Q: My target is a tetratricopeptide repeat protein from Victivallis vadensis: MKKLWMILGIACLCTGLFAETQEEKLARLEKKIDQLEKAVQPLLAQQKKQEITQEQQKEARKRMGKDSGNYSREQLREIEQMYQAWRKVPETERIASLKALAAKYPKSNRAGCAWLYAARWEKPGKTQIEDLKRAIDEFGDCRYGDGVQVGAYARFALGKLLEKDGKKEEAQKYFNELKTSFPNAIDHSGNLLIERL

My starting binder is a 115-residue nanobody: QVQLQESGGGLVQAGGSLRLSCAVSGITVSSAVSYWYRQAPGKQRELVAIILISGKTFYADSAKGRFTISRDNTKNTVYLQMDNLKPEDTAVYYCNARRESESYWGQGTQVTVSS

Folding the sequences together gives this model.
């Protein structure tokens, strides 16, 4: 009677139908932990993305606030009106409208934002490259309200253009500047620029 | 083929005036947005003035009140009238015309303003 029950207990452990060993329980728990970690990973990545975006948006509000040191309240109103109006201008005049803002109010935060929009709307070529370089050199501290920094995004865009042109060394210069000086810079979707290189 | 050719540059004393011309062929200036840019030695090229297809004009802060962009559709030419010139206006001046996604540049004309 007792020996038969011990033999059946051992047989059940071998078949896995009647009892589970501590090693089998540990393996099942490890698999469950792995499954939970894989399920949580997208949520943690989304939370980190939101935190970086919020930090970049805080920096954007700080940069926008500096415009009151250079421009009157009436000028700030006109800057915003010109910036918002580009969507209402005929498509053939949008680049000119954006550049007009930067020409009239060159120290404004919106000037750099407008200049980078104009540069990105341009056909690939010499003009686009020069306009992206100006975005870097003269408007680099300007920031969009969504947290995108003009100088960082212009480096990303220019590096990608140079890479397509086969100028890999020159492109790598801008990518290295992104990695060392702009590790938290984002695109308009909130993704890190350095992760898109 | 589209060509832009600037003329009217030269040496002028401070306080003087010059009129730059940009003769355009291959496209109609009335169907394009036209720009004047300038580039001083050691500096990046900067936008000076814009004239839209509609004829509406815009000016850089540095040029406001002193420079006037205009065009003559019958001569297919864009102008930059520059008054009360300063040594800081010394640069190569470029005209640029944009139709849709295509951008066309002239070779530039030197303007030198002596003090």
């Amino acid at each position: 009677m007792k020996k038969l029950w011990m033999i059946l207990g051992i047989a059940c452990l071998c078949t896995g139908l009647f009892a589970e060993t501590q090693e089998e329980k540990l393996a099942r728990l490890e698999k469950k932990i792995d499954q939970l970690e894989k399920a949580v990973q997208p949520l943690l990545a989304q939370q980190k993305k939101q935190e970086i975006t919020q930090e970049q948006q805080k920096e954007a509000r700080k940069r926008m606030g500096k415009d009151s040191g250079n421009y009157s309240r009436e000028q700030l109103r006109e800057i915003e009106q010109m910036y918002q109006a580009w969507r209402k201008v005929p498509e053939t005049e949008r680049i000119a409208s954006l550049k007009a803002l930067a020409a009239k109010y060159p120290k404004s935060n919106r000037a750099g934002c407008a200049w980078l929009y104009a540069a990105r709307w341009e056909k690939p070529g010499k003009t686009q490259i020069e306009d992206l370089k100006r975005a870097i050199d003269e408007f680099g501290d300007c920031r969009y309200g969504d947290g995108v920094q003009v100088g960082a995004y212009a480096r990303f865009a220019l590096g990608k253009l140079l890479e397509k042109d086969g100028k890999k060394e020159e492109a790598q210069k801008y990518f290295n500047e992104l990695k060392t000086s702009f590790p938290n810079a984002i695109d308009h979707s909130g993704n890190l620029l350095i992760e898109r290189l | 083929q589209v060509q832009l050719q600037e003329s009217g540059g030269g040496l002028v004393q401070a306080g003087g005036s010059l009129r730059l011309s940009c003769a355009v062929s291959g496209i109609t200036v009335s169907s394009a947005v036209s720009y004047w840019y300038r580039q001083a030695p050691g500096k990046q090229r900067e936008l000076v003035a814009i004239i839209l297809i509609s004829g509406k004009t815009f000016y850089a802060d540095s040029a406001k009140g002193r420079f006037t962009i205009s065009r003559d559709n019958t001569k297919n030419t864009v102008y930059l009238q520059m008054d009360n010139l300063k040594p800081e206006d010394t640069a190569v001046y470029y005209c640029n015309a944009r139709r849709e996604s295509e951008s066309y540049w002239g070779q530039g004309t030197q303007v030198t303003v002596s003090s």

How does it sit on the target?

A: All structures and binding effects here are computed from modelled interfaces, not measured. Numbering runs sequentially along each chain, not by an antibody scheme.

The nanobody lies against a largely helical surface, using both its CDR loops and its framework. CDR1 rests on target A96, CDR2 on target E93, K99 and A100, and CDR3 on target I95 and K123. The framework adds a salt bridge to target E130 and hydrogen bonds to target K99, A103, T127 and D137. Each trial alters the best design so far, the incumbent, and is compared with it.

Q: Binder Y35 in CDR1 rests on target A96. If I order Y35→G, should I expect better or worse binding?

A: Far worse, by prediction. The variant has no reliable modelled pose. Glycine removes the side chain and loosens the backbone, either of which could unsettle this surface.

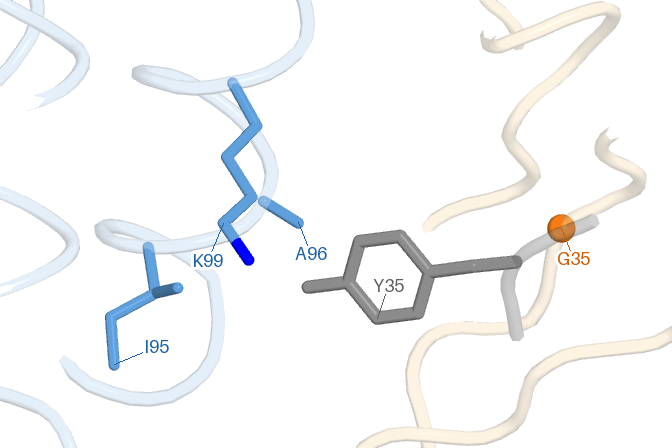
Y35→G near target I95, A96 and K99, with the old side chain in gray, the new residue in orange and target residues in blue. These views use one predicted model apiece and draw its polar contacts as dashes; the description keeps to bonds found in a majority of the models.

Q: Y35→T puts threonine in place of that same ring over target A96. Up, down or flat?

A: Predicted binding is sharply down, again without a dependable pose. The starting design may need the reach of tyrosine to sit securely.

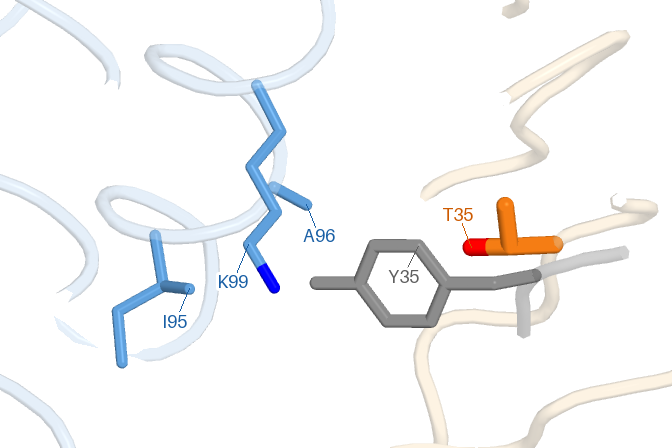
Y35→T beside target I95, A96 and K99.

Q: Binder S54 in CDR2 only grazes target E93. Would S54→Y be worth keeping?

A: No, computed binding declines steeply, and the binder's placement becomes uncertain. A large ring may not fit at this point in the loop.

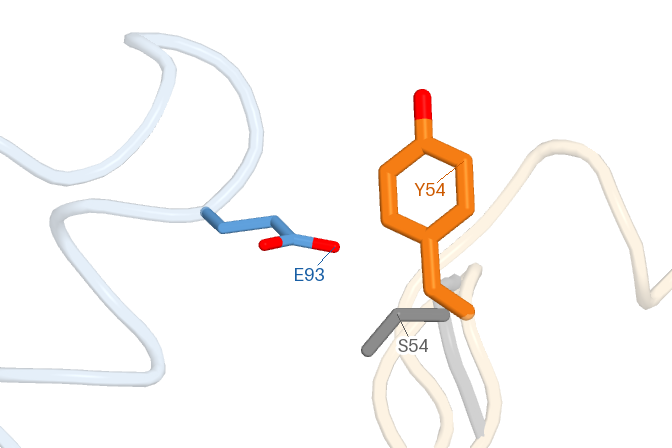
S54→Y near target E93, with the variant laid onto the earlier pose.

Q: Binder R98 in CDR3 lies against target I95. Would I regret ordering R98→L?

A: No, it is predicted to improve binding, and it becomes the incumbent. L98 still meets target I95, and a nonpolar side chain probably suits that isoleucine better than a charged one. Elsewhere, binder S54 gains a backbone hydrogen bond to target E93, and binder S101 settles against target K123 with a hydrogen bond between their backbones. Binder D61 loses contact with target P106.

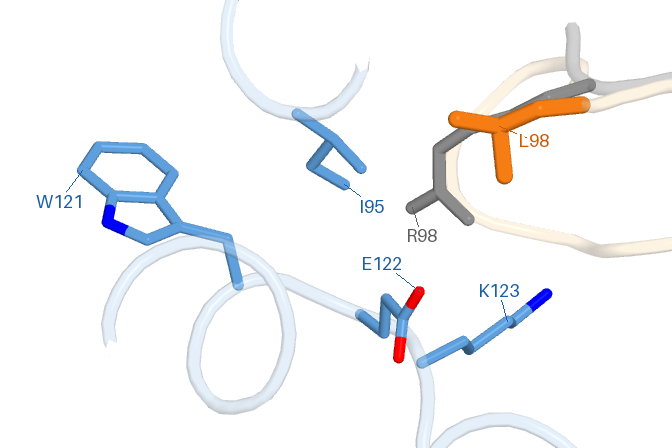
R98→L with target I95, W121, E122 and K123.

Q: Now that binder S54 has a backbone hydrogen bond to target E93, does S54→Y help or hurt?

A: It hurts badly in the prediction, and again no trustworthy pose emerges. Failure in both backgrounds suggests that the position itself is unsuited to tyrosine.

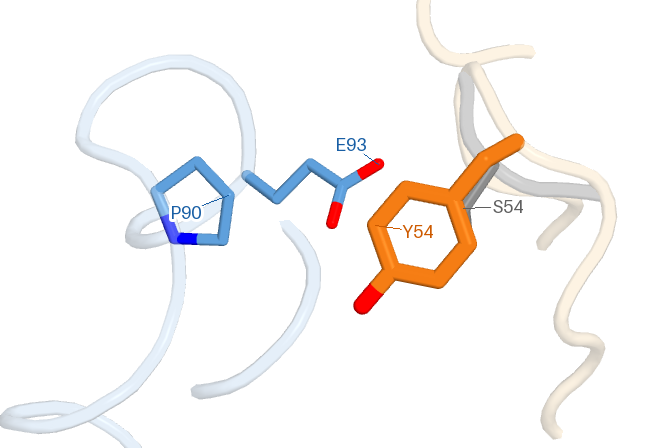
S54→Y overlaid on the earlier pose, near target P90 and E93.

Q: Binder L52 in CDR2 leans on target E93. Does L52→W bind better or worse than the incumbent?

A: Much worse, as modelled. There is no convincing pose to inspect, but tryptophan's broad, rigid rings may be too large for the space.

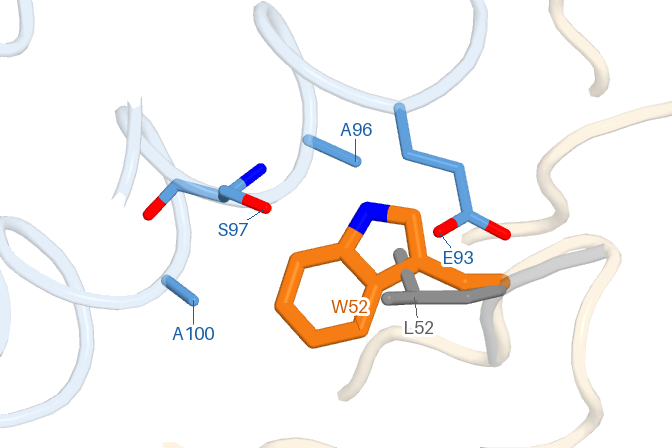
L52→W overlaid on the earlier pose, with target E93, A96, S97 and A100.

Q: L52→I swaps that leucine against target E93 for its isomer. Up, down or flat?

A: Far down, by prediction. The nanobody adopts a different pose, where I52 merely brushes target L36 and A39. Isoleucine branches closer to the backbone, so shape seems to matter even when size and greasiness are preserved.

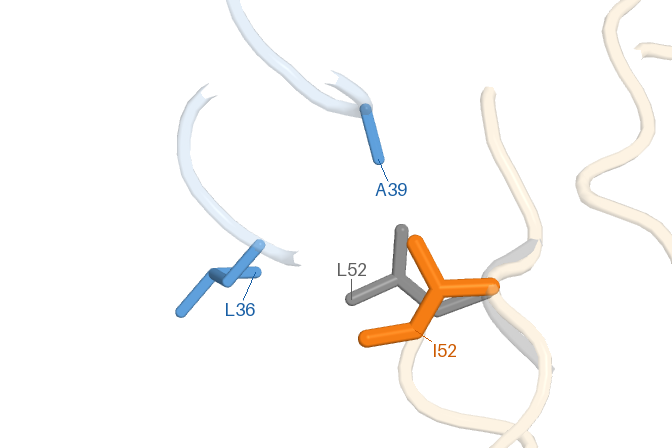
L52→I near target L36 and A39, with the old binder laid onto the new pose.

Q: Would L52→M, at the same contact with target E93, be worth adopting?

A: Yes, predicted binding improves, and the incumbent now carries R98→L + L52→M. M52 keeps target E93 and also reaches target A96 and S97. Its flexible, unbranched chain probably follows the helix surface in a way that branched or bulky side chains cannot.

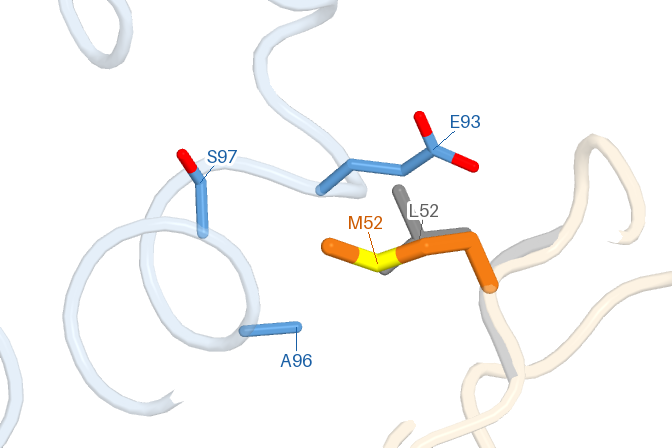
L52→M with target E93, A96 and S97.

Q: In this incumbent, binder F58 in CDR2 touches target M82 and A100. Is F58→L a replacement I'd regret?

A: Probably; computed binding gets much worse. L58 retains target A100 but loses M82, and the backbone hydrogen bond between binder D61 and target A103 disappears. Leucine seems too short to span what the ring covers.

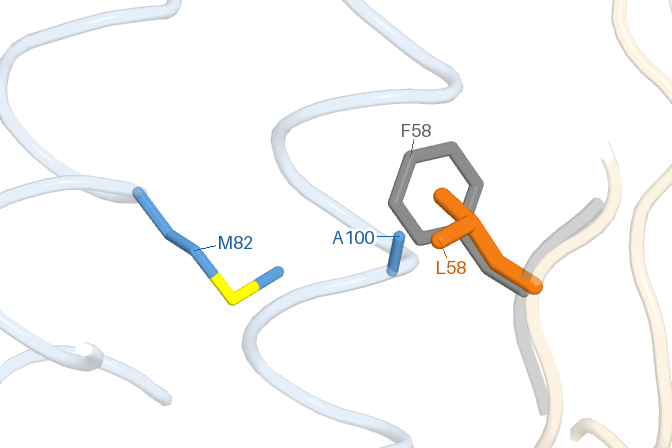
F58→L with target M82 and A100.

Q: Does F58→M help or hurt at that contact with target M82 and A100?

A: It hurts predicted binding, though less than leucine does. M58 also holds only target A100. Being nonpolar and flexible apparently does not make up for losing a broad aromatic face.

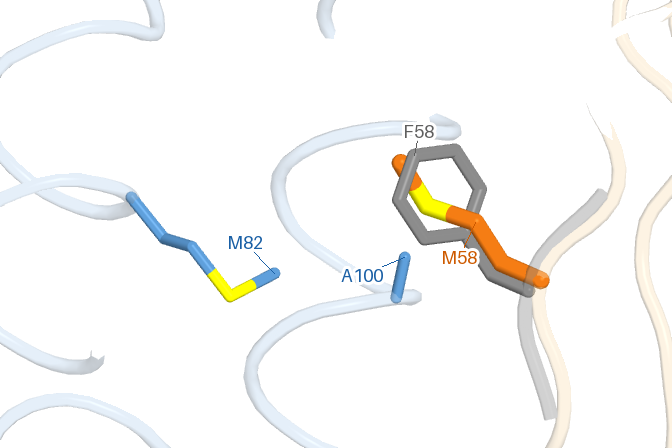
F58→M beside target M82 and A100.

Q: F58→R trades the ring on target M82 and A100 for a long, charged chain. Better or worse?

A: Far worse, by prediction. R58 touches target A100 but not M82. Binder I50 also loses target K99, and binder D61 loses its backbone bond to target A103. A charge probably suits this nonpolar patch poorly, and all three replacements share the loss of target M82.

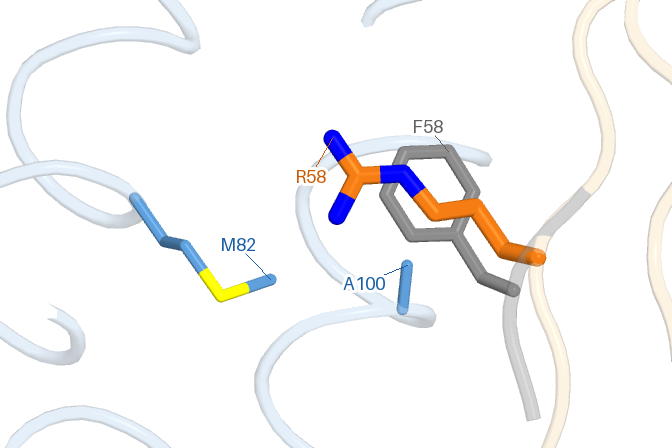
F58→R near target M82 and A100.

Q: Binder Y35 still rests on target A96. With L98 and M52 in the binder, is Y35→T up, down or flat?

A: Flat, as computed, so the incumbent keeps tyrosine. T35 makes no consistent target contact, while binder E100 loses a backbone hydrogen bond to target K123 and binder S101 stops pressing against that lysine. The same replacement is very costly in the starting design, so the improved interface may depend less on Y35.

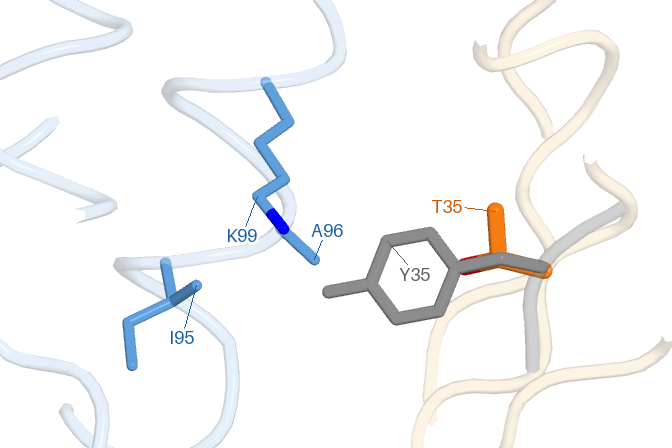
Y35→T with target I95, A96 and K99.

Q: Back to binder S54 and its backbone bond to target E93. Would S54→K be worth keeping?

A: Not especially; predicted binding barely changes, and serine stays. K54 preserves the backbone bond but forms no salt bridge with target E93. Placing opposite charges near each other does not ensure that they pair.

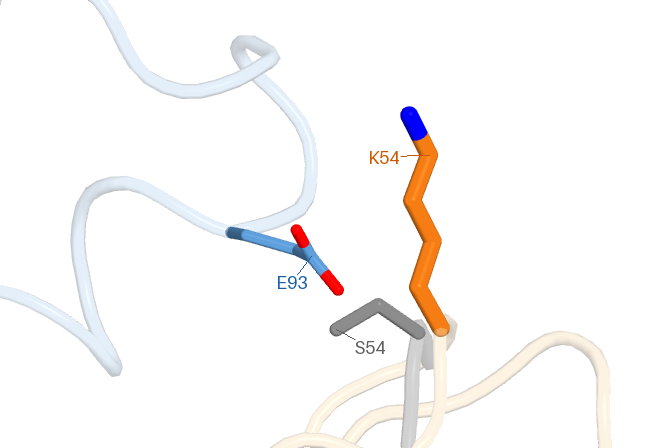
S54→K beside target E93.

Q: Would I regret S54→L at that same link to target E93?

A: Probably; modelled binding gets worse. L54 loses the hydrogen bond and only skims target E93. Since lysine is tolerated and tyrosine is not, the trouble may be nonpolar bulk more than length.

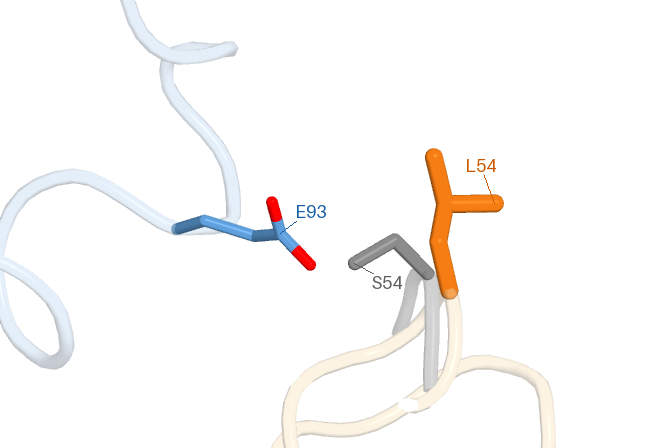
S54→L beside target E93.

Q: Binder E102 in CDR3 lies against target K123 and forms a salt bridge with it. Does E102→M help or hurt?

A: It hurts greatly in the prediction. M102 still touches target K123, but a neutral side chain cannot make the salt bridge. The charge pairing therefore looks like the valuable part of this contact.

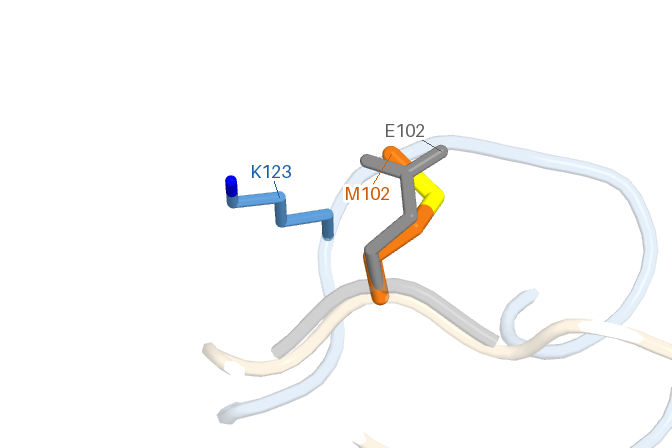
E102→M with target K123.

Q: Binder Y59 in CDR2 has only glancing contact with target A103 and K104. Should I expect Y59→D to bind better or worse?

A: Better, by prediction, and it joins the incumbent. D59 is just as marginal a contact. Elsewhere, binder S103 gains a hydrogen bond to target T127, while binder E100 and S101 lose their backbone bonds to target K123. These contacts do not clearly explain the gain.

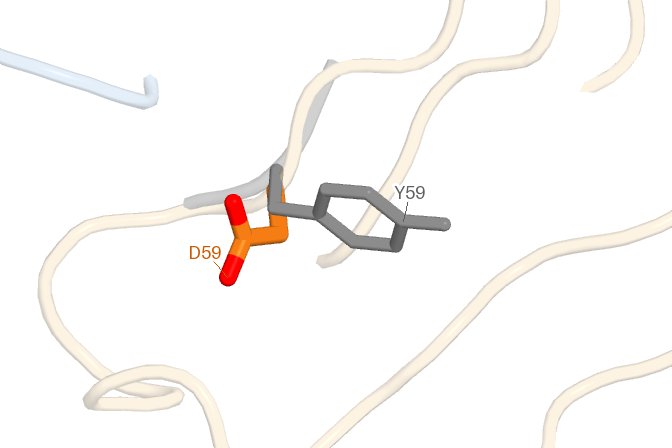
Y59→D, with no target residue close enough to be drawn.

Q: S54→T adds a methyl group to the binder serine linked to target E93. Up, down or flat?

A: Flat in the prediction, so serine stays. T54 keeps the backbone hydrogen bond, which suggests that the loop accommodates another small polar residue.

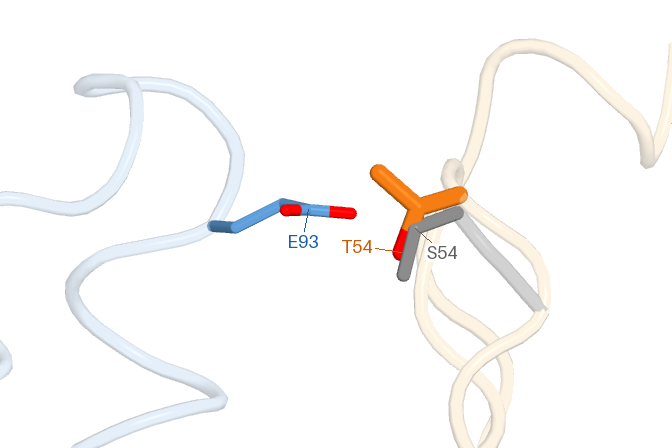
S54→T beside target E93.

Q: Binder D59 hardly reaches target A103 and K104. Would D59→G be worth adopting?

A: Not especially; computed binding is about the same, and aspartate stays. G59 has the same faint contacts. Because glycine does as well, the earlier gain may come from removing tyrosine more than from adding a negative charge.

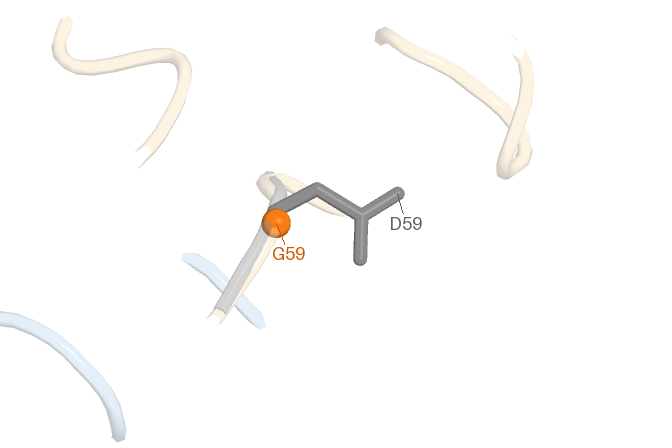
D59→G, with no target residue near enough to be drawn.

Q: Which design comes out best overall?

A: The one carrying L52→M + Y59→D + R98→L. It is predicted to bind far better than the start, with a confidently modelled interface. Its sequence is: QVQLQESGGGLVQAGGSLRLSCAVSGITVSSAVSYWYRQAPGKQRELVAIIMISGKTFDADSAKGRFTISRDNTKNTVYLQMDNLKPEDTAVYYCNALRESESYWGQGTQVTVSS

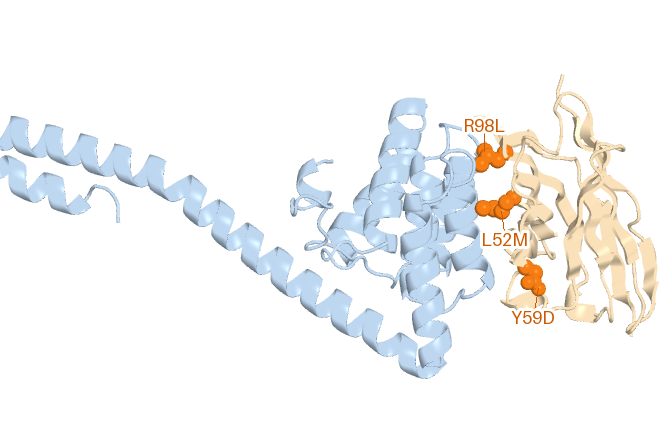
The whole final complex, with the target in pale blue, the binder in pale orange and the side chains that differ from the start as orange spheres.

Q: What does this target want from a binder?

A: The predictions favor nonpolar side chains of particular shapes: leucine at binder position 98 against target I95, flexible methionine at 52 along target E93, A96 and S97, and phenylalanine at 58 spanning target M82 and A100. They also favor glutamate at binder position 102 to pair with target K123. The framework's polar contacts accompany these, though no trial tests them directly.

On the binder, position 54 accepts serine, threonine or lysine, all of which keep the backbone bond to target E93. Position 59 does equally well with aspartate or glycine, and tyrosine is the safer choice at 35, where threonine is tolerated only in an improved background.

The predictions argue against tryptophan or isoleucine at binder position 52, tyrosine or leucine at 54, and giving up either the ring at 58 or the charge at 102.